# Refining a minibinder against an AlpA family regulator

The target was an AlpA family phage regulatory protein from Pseudohongiella sp., or possibly one domain of it.

Target sequence: MNQSTPIHLLRMPDVTKRMGVSKATIYNMINEGTFPPPVKLGERTSVFPEHEVAKLQTAIIAGASNEEVKQIVISIQETRKFGH

Starting binder, 82 residues: MSIEELLIEELKKFFKEEGVKVLNIAAFVRNGDYNIMVAFPDDDSRLIIGPDGSSELDSNLPEDIKEKFKEKAKEIIKEYLQ

Here is the predicted structure of the unmutated complex.
Amino acid sequence: MNQSTPIHLLRMPDVTKRMGVSKATIYNMINEGTFPPPVKLGERTSVFPEHEVAKLQTAIIAGASNEEVKQIVISIQETRKFGH
Amino acid sequence: MSIEELLIEELKKFFKEEGVKVLNIAAFVRNGDYNIMVAFPDDDSRLIIGPDGSSELDSNLPEDIKEKFKEKAKEIIKEYLQ
């Protein structure tokens, strides 16, 4: 049975809706290391893997500290090195 | 001061001097490439500068400002690397 879920890629407007914050806040979070930077899709599109955004949402809802969120972002970026 | 912080600070000054309203700037390094994202009220731009000095700019800015943006970013990186 082939039930794997395809990877969904979000653009910035989707991310702001998901996170409930402004675009400027997402930029601040990227700079602070509390949100993963986008992935380049071709020459002109920056996207965010949906499962990464969901992981951060879950952690924040669970009350993760700023330092815990930074560690999750580091883990996300390490996972990207292996094609995830 | 990191290259990311320097890029953000100096490029905010650059856009202010050019009279371009910017909401925020993000900067990060990935695979040796300098990535610069600029948020405008209704648009975004993305500049990627490679270690060889090549650049790729996805932007709707006026052509003269696009060229100045690329050159300013390269200048900042060059000075940092001295």

The site spanned a helical face of the target (K23, A24, Y27, N28, I30, N31) and neighboring loops and strands, including P37 to K40 and E43 to S46. The binder met it mainly with four strands.

All structures and effects on binding were computed, not measured, with each ranking reflecting how a model judged the predicted interface. Each candidate was compared with the parent, the best design up to that point. Substitutions always refer to the binder.

## 1. E56M and D58N

Both substitutions removed acids from the fourth strand. E56 had formed a salt bridge with target K40 while lying near the like-charged target E43, and D58 had packed against target R44. The candidate ranked far worse, with no reliable pose. Negative charge may suit this largely basic patch, though the two losses could not be separated.

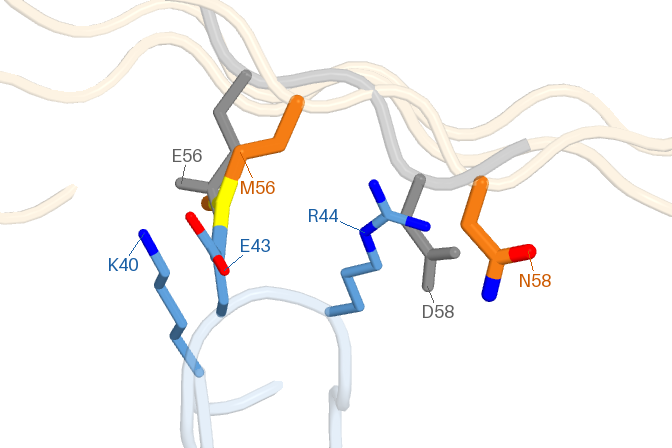
E56M and D58N near target K40, E43 and R44, with old side chains gray, new ones orange and target residues blue. These views use one predicted model apiece and draw its polar contacts as dashes; a bond that most other predictions lack is treated as absent in the text.

## 2. A39K and D58Y

A39, on the second strand, had nestled against target K23 and Y27, while D58 had touched target R44. This pair ranked far worse and could not be placed with confidence. A lysine at 39 would plausibly crowd the tyrosine and repel target K23, but losing the acid at 58 may also have mattered.

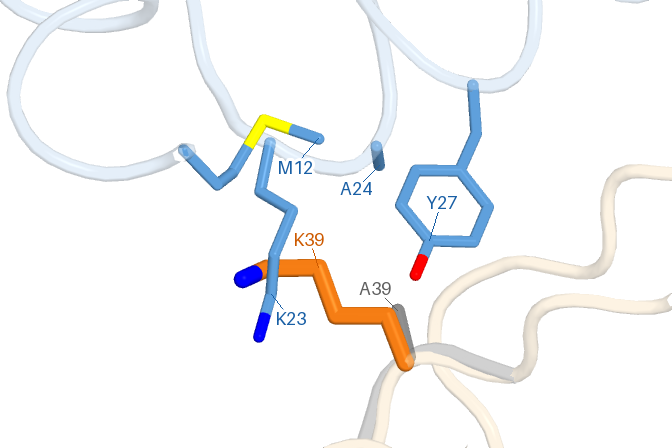
A39K, overlaid on the parent's pose, with target K23, A24 and Y27.

## 3. F40L

F40, on the second strand, had contacted the target only through a backbone hydrogen bond to K23. With leucine there, the design ranked far better and became the parent. The bond persisted, and binder I8 loosened its contact with target N31. These contacts do not explain the gain; perhaps the smaller side chain helped the binder's own strands settle.

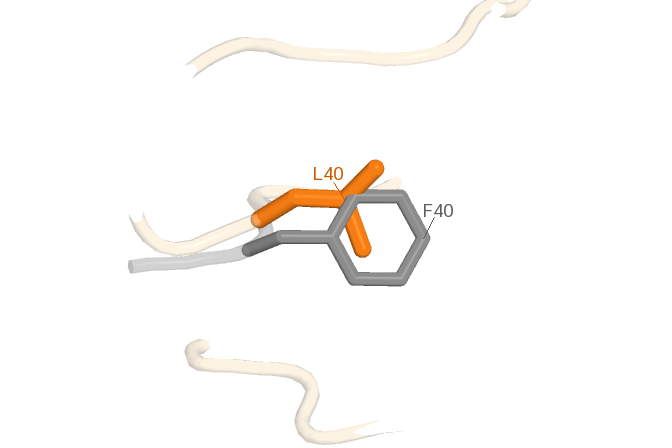
F40L, with no target residue close enough to be drawn.

## 4. R30Y and A39W

R30, on the first strand, had hydrogen-bonded to the backbone of target P37 and P38, close to the like-charged target R80. A39 had rested on target K23 and Y27. The two aromatics ranked far worse, leaving no dependable pose. Tyrosine may not reproduce arginine's bonds to backbone oxygens, and tryptophan could overfill the space at 39.

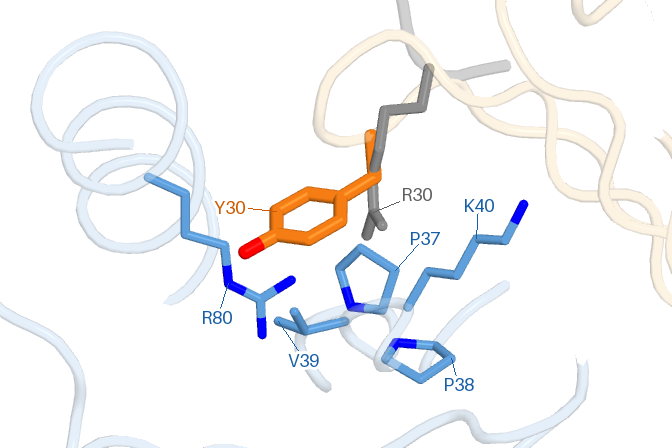
R30Y beside target P37, P38 and R80.

## 5. A39N and D44T

A39 and the third-strand D44 had both engaged target K23 and Y27, with D44 making a salt bridge to the lysine and a hydrogen bond to the tyrosine. The result ranked far worse, and its pose was uncertain. Threonine cannot form that salt bridge, while asparagine adds polar bulk at a close contact; either could have been responsible.

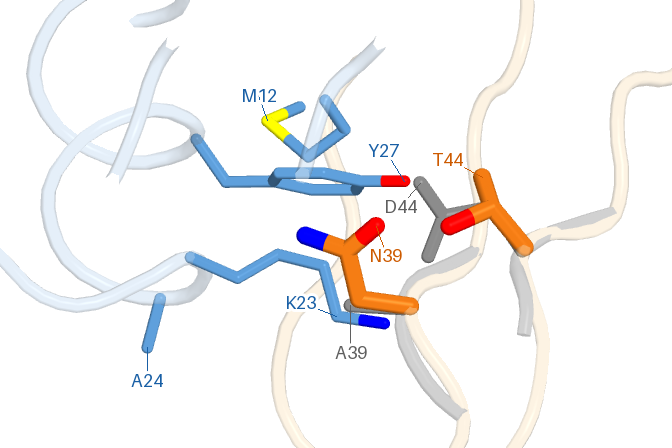
D44T and A39N, overlaid on the parent's pose, with target K23 and Y27.

## 6. I8M and L23I

I8, in the first helix, had only grazed target N31, and first-strand L23 had brushed target K23 and A24. The candidate ranked worse. M8 stayed marginal, and I23 packed on target A24 while binder N24 stopped doing so. The branched isoleucine may have displaced a more useful neighbor.

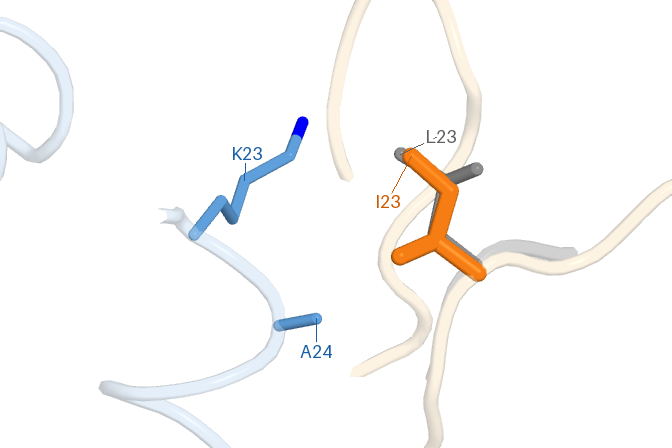
L23I beside target K23 and A24.

## 7. N24W and F28Y

On the first strand, N24 had packed on target A24 and Y27 and hydrogen-bonded to target N28 and the A24 backbone. F28 had lain against target P37 and P38. Together the substitutions ranked far worse, without a trustworthy pose. Tryptophan probably could not mimic the compact amide's bonds, although the added hydroxyl at 28 may have contributed.

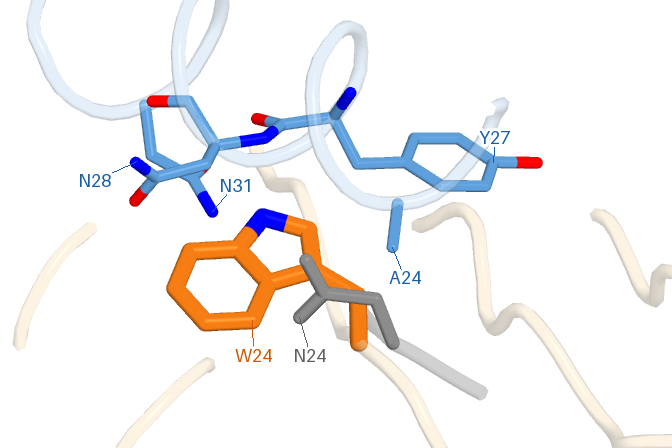
N24W among target A24, Y27, N28 and N31.

## 8. F28L and D44S

F28 had covered target P37 and P38, and D44 had held target K23 and Y27. This candidate ranked far worse, and no pose was well supported. Aromatic rings stack well on proline, an interaction leucine gives up, while serine lacks aspartate's charge. Both losses were plausible causes.

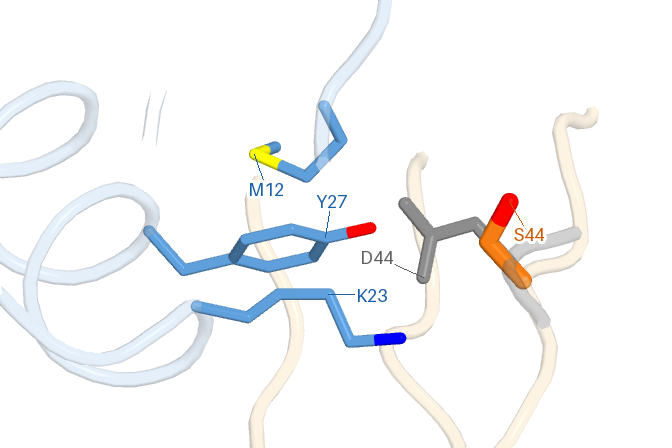
D44S, overlaid on the parent's pose, with target K23 and Y27.

## 9. A26R and A39E

These alanines, on the first and second strands, had both packed on target Y27, and A39 also on target K23. Long, charged replacements ranked far worse and gave no convincing pose. Although glutamate could in principle pair with the lysine, there was probably too little room around the tyrosine.

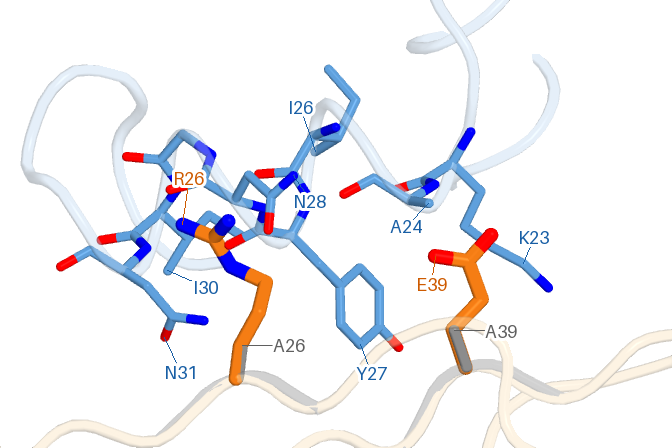
A26R and A39E, overlaid on the parent's pose, with target K23, Y27 and N31.

## 10. L23H

L23 had made only glancing contact with target K23 and A24. Histidine ranked worse and merely skimmed target A24. So small a change in contacts explains little, though leucine may have supported the binder's local packing better.

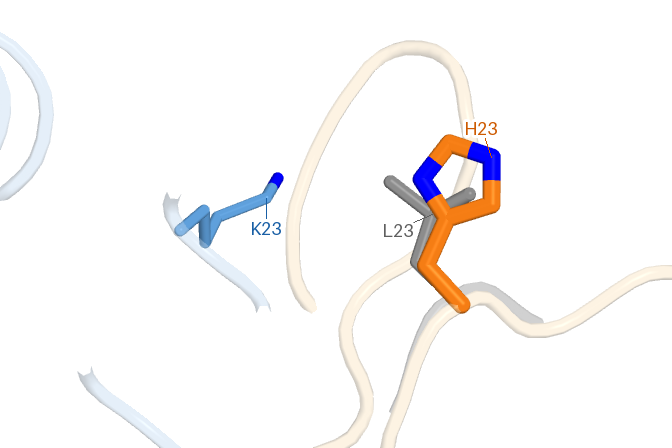
L23H near target K23.

## 11. F28W and R46N

F28 had packed on target P37 and P38, and third-strand R46 had hydrogen-bonded to target S46. The pair ranked better, and both were carried forward. W28 kept the prolines and also reached target I30, N46 retained the serine bond, and the backbones of binder V38 and A39 gained hydrogen bonds to target Y27. A broader ring on this nonpolar patch may have helped, as might removing a positive charge near target K40.

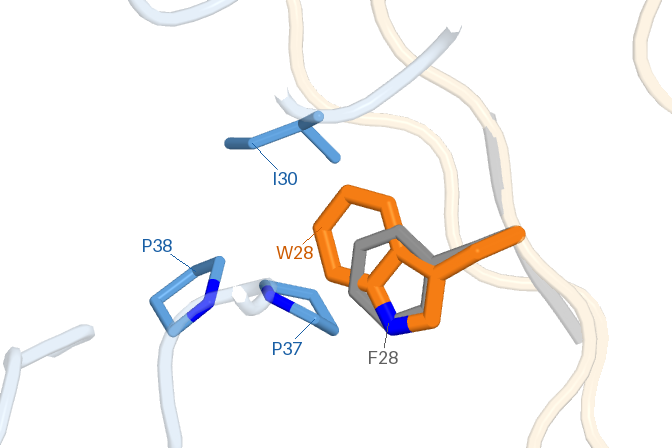
F28W with target I30, P37 and P38.

## 12. L61M

L61 sat in a loop with no lasting target contact. The ranking was essentially unchanged, so the parent stayed. Methionine made no steady contact either, as might be expected of a conservative swap away from the interface. Binder E56 no longer lay near target E43, with no evident benefit.

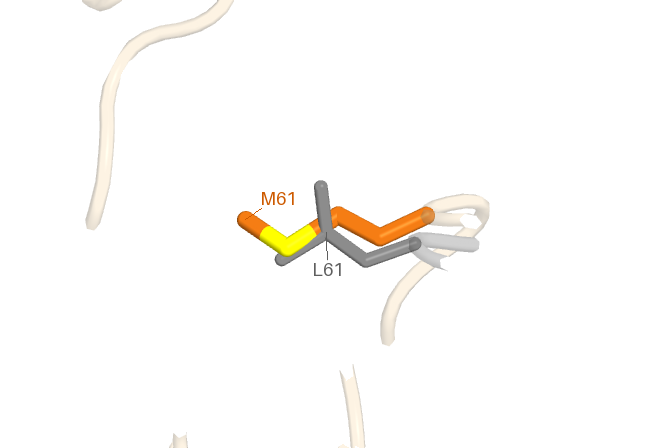
L61M, with no target residue close enough to be drawn.

## 13. E4Q and K21E

Neither E4, in the first helix, nor K21, in a loop, had touched the target consistently. The candidate ranked about level with the parent and was not kept. Q4 just reached target I30 and N31, and E21 stayed clear, suggesting that these peripheral charges mattered little.

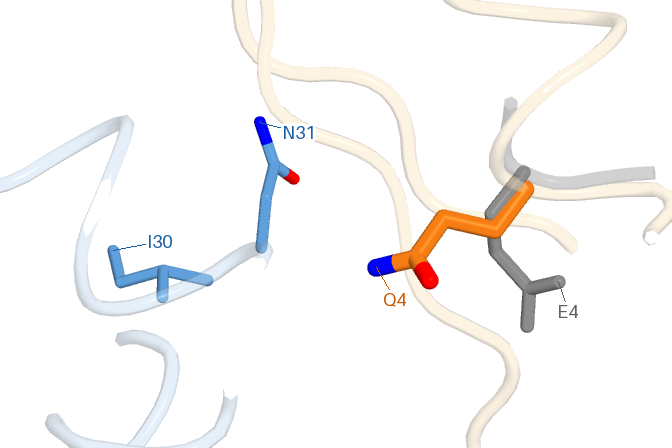
E4Q near target I30 and N31.

## 14. M37W

M37, on the second strand, had packed on target Y27 and P38. Tryptophan ranked far worse. It kept both contacts and added target S46, and binder D58 gained a salt bridge to target K40 while nearing the like-charged target E43. However, the backbone hydrogen bonds from binder V38 and A39 to target Y27, and from binder D43 to target K23, disappeared. The rigid ring probably wedged the strands away from the target helix, so a larger footprint meant a poorer fit.

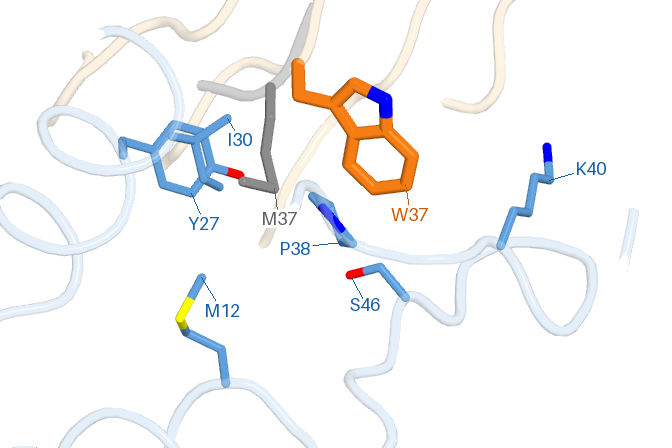
M37W among target Y27, P38 and S46.

## 15. D44F and E56Q

D44 had formed a salt bridge with target K23 and a hydrogen bond with target Y27, and E56 had paired with target K40. Replacing both acids ranked far worse, with the pose left unresolved. Neither new side chain can balance a lysine's charge, which likely contributed.

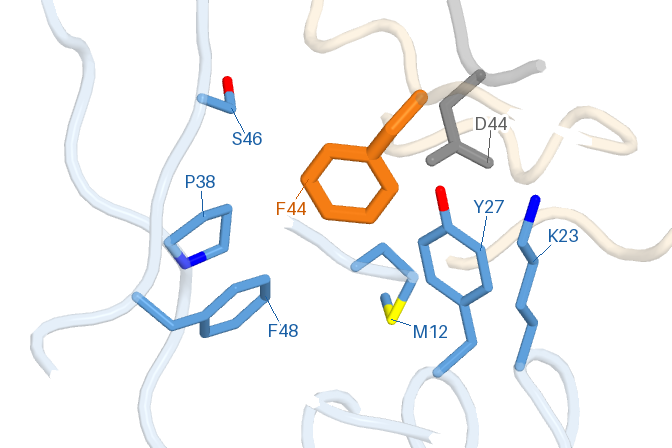
D44F near target K23, Y27 and S46.

## 16. K21E and K78E

K21, in a loop, and K78, in the second helix, had no regular target contacts. Reversing both charges left the ranking about the same, and the parent was retained. Neither glutamate engaged the target, suggesting that negative charge away from the site offered little.

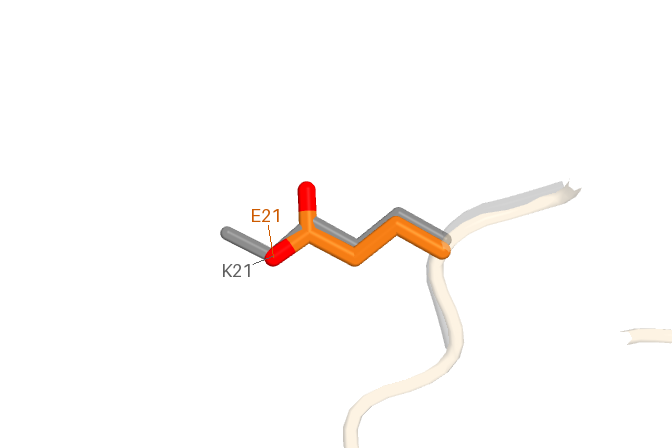
K21E, with no target residue close enough to be drawn.

## 17. N24D

N24 had hydrogen-bonded to target N28 and the backbone of target A24, and packed on A24 and Y27. Aspartate, despite its similar shape, ranked far worse. Only the packing on target Y27 survived, and binder N46 also lost its bond to target S46. Asparagine's amide can donate hydrogen bonds and a carboxylate cannot, so this position probably needed a compact donor.

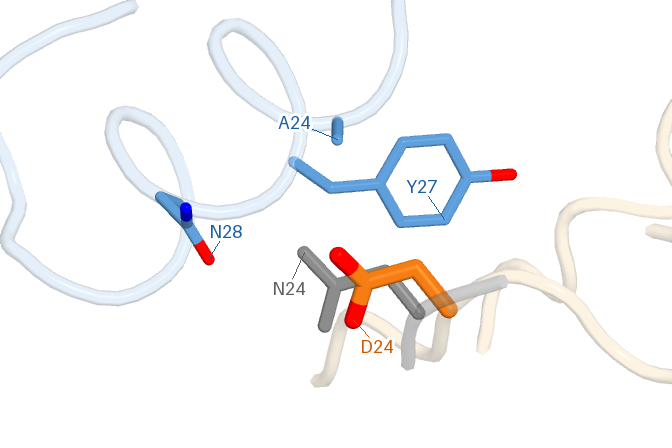
N24D with target A24, Y27 and N28.

## 18. N46W and K78E

N46 had hydrogen-bonded to target S46, whereas K78 had stayed clear of the target. This candidate ranked better and became the parent. W46 spread across target P38, V39, K40 and S46, while E78 made no steady contact. Binder D43 gained a salt bridge and D44 a backbone hydrogen bond to target R44, and binder D58 replaced I48 in packing on target K40. The backbone bonds from binder V38 and A39 to target Y27 were lost, evidently a tolerable trade here.

The broad tryptophan contact was the likelier cause, since K78E had shown no benefit in candidate 16, though N46W was never tested alone.

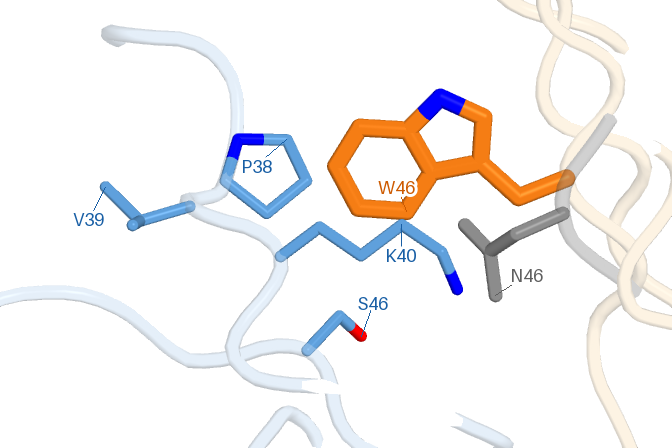
N46W with target P38, V39, K40 and S46.

## 19. I8V and D44Y

I8 had packed on target N31 in this parent. D44 had kept its bonds to target K23 and Y27, alongside a backbone bond to target R44. The candidate ranked far worse and yielded no credible pose. Shortening I8 may have cost some packing, but losing the aspartate seemed the likelier cause, since every candidate replacing it had fallen sharply.

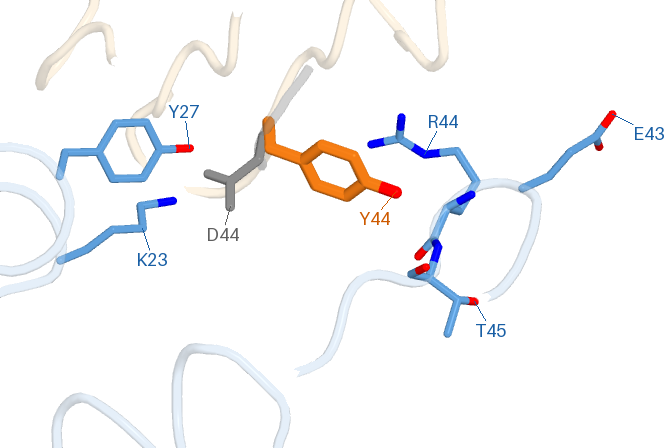
D44Y, overlaid on the parent's pose, with target K23, Y27 and R44.

## The final design

Candidate 18 was the best overall. Carrying F28W, F40L, R46W (by way of asparagine) and K78E, it ranked far better than the start and had a confidently predicted interface.

Final sequence: MSIEELLIEELKKFFKEEGVKVLNIAAWVRNGDYNIMVALPDDDSWLIIGPDGSSELDSNLPEDIKEKFKEKAKEIIEEYLQ

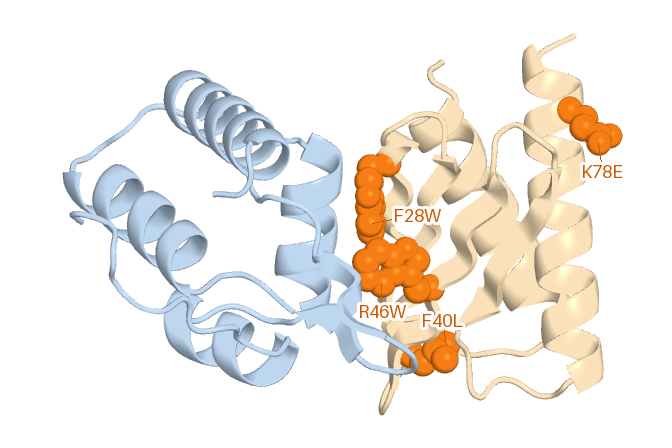
The final complex, with the target pale blue, the binder pale orange and side chains that differ from the start as orange spheres.

## What this target wants from a binder

Against the target helix, the predictions favor a close fit: small alanines at binder positions 26 and 39 and flexible methionine at 37 around target Y27, with the backbone of binder I25 and A27 bonding to target N31. Position 24 appears to need asparagine's hydrogen-bond donor, and 44 an aspartate for target K23 and Y27. Leucine was preferred at 23 and over phenylalanine at 40, for reasons the contacts left unclear.

Beside the helix, the predictions favor tryptophan at binder 28 on target P37 and P38, tryptophan at 46 across target P38 to K40, and acids at 43 and 58 facing target R44, with D58 also pairing with target K40.

They argue against bulk around target Y27, an acid at binder 24, and removing the acids that face the basic residues, while distant charge changes offered little. The evidence at 24, 37 and 40 is the firmest, because it includes single substitutions; the preferences at 26, 28, 39, 44, 46 and 58 were inferred from paired changes, and that at 43 from contacts alone.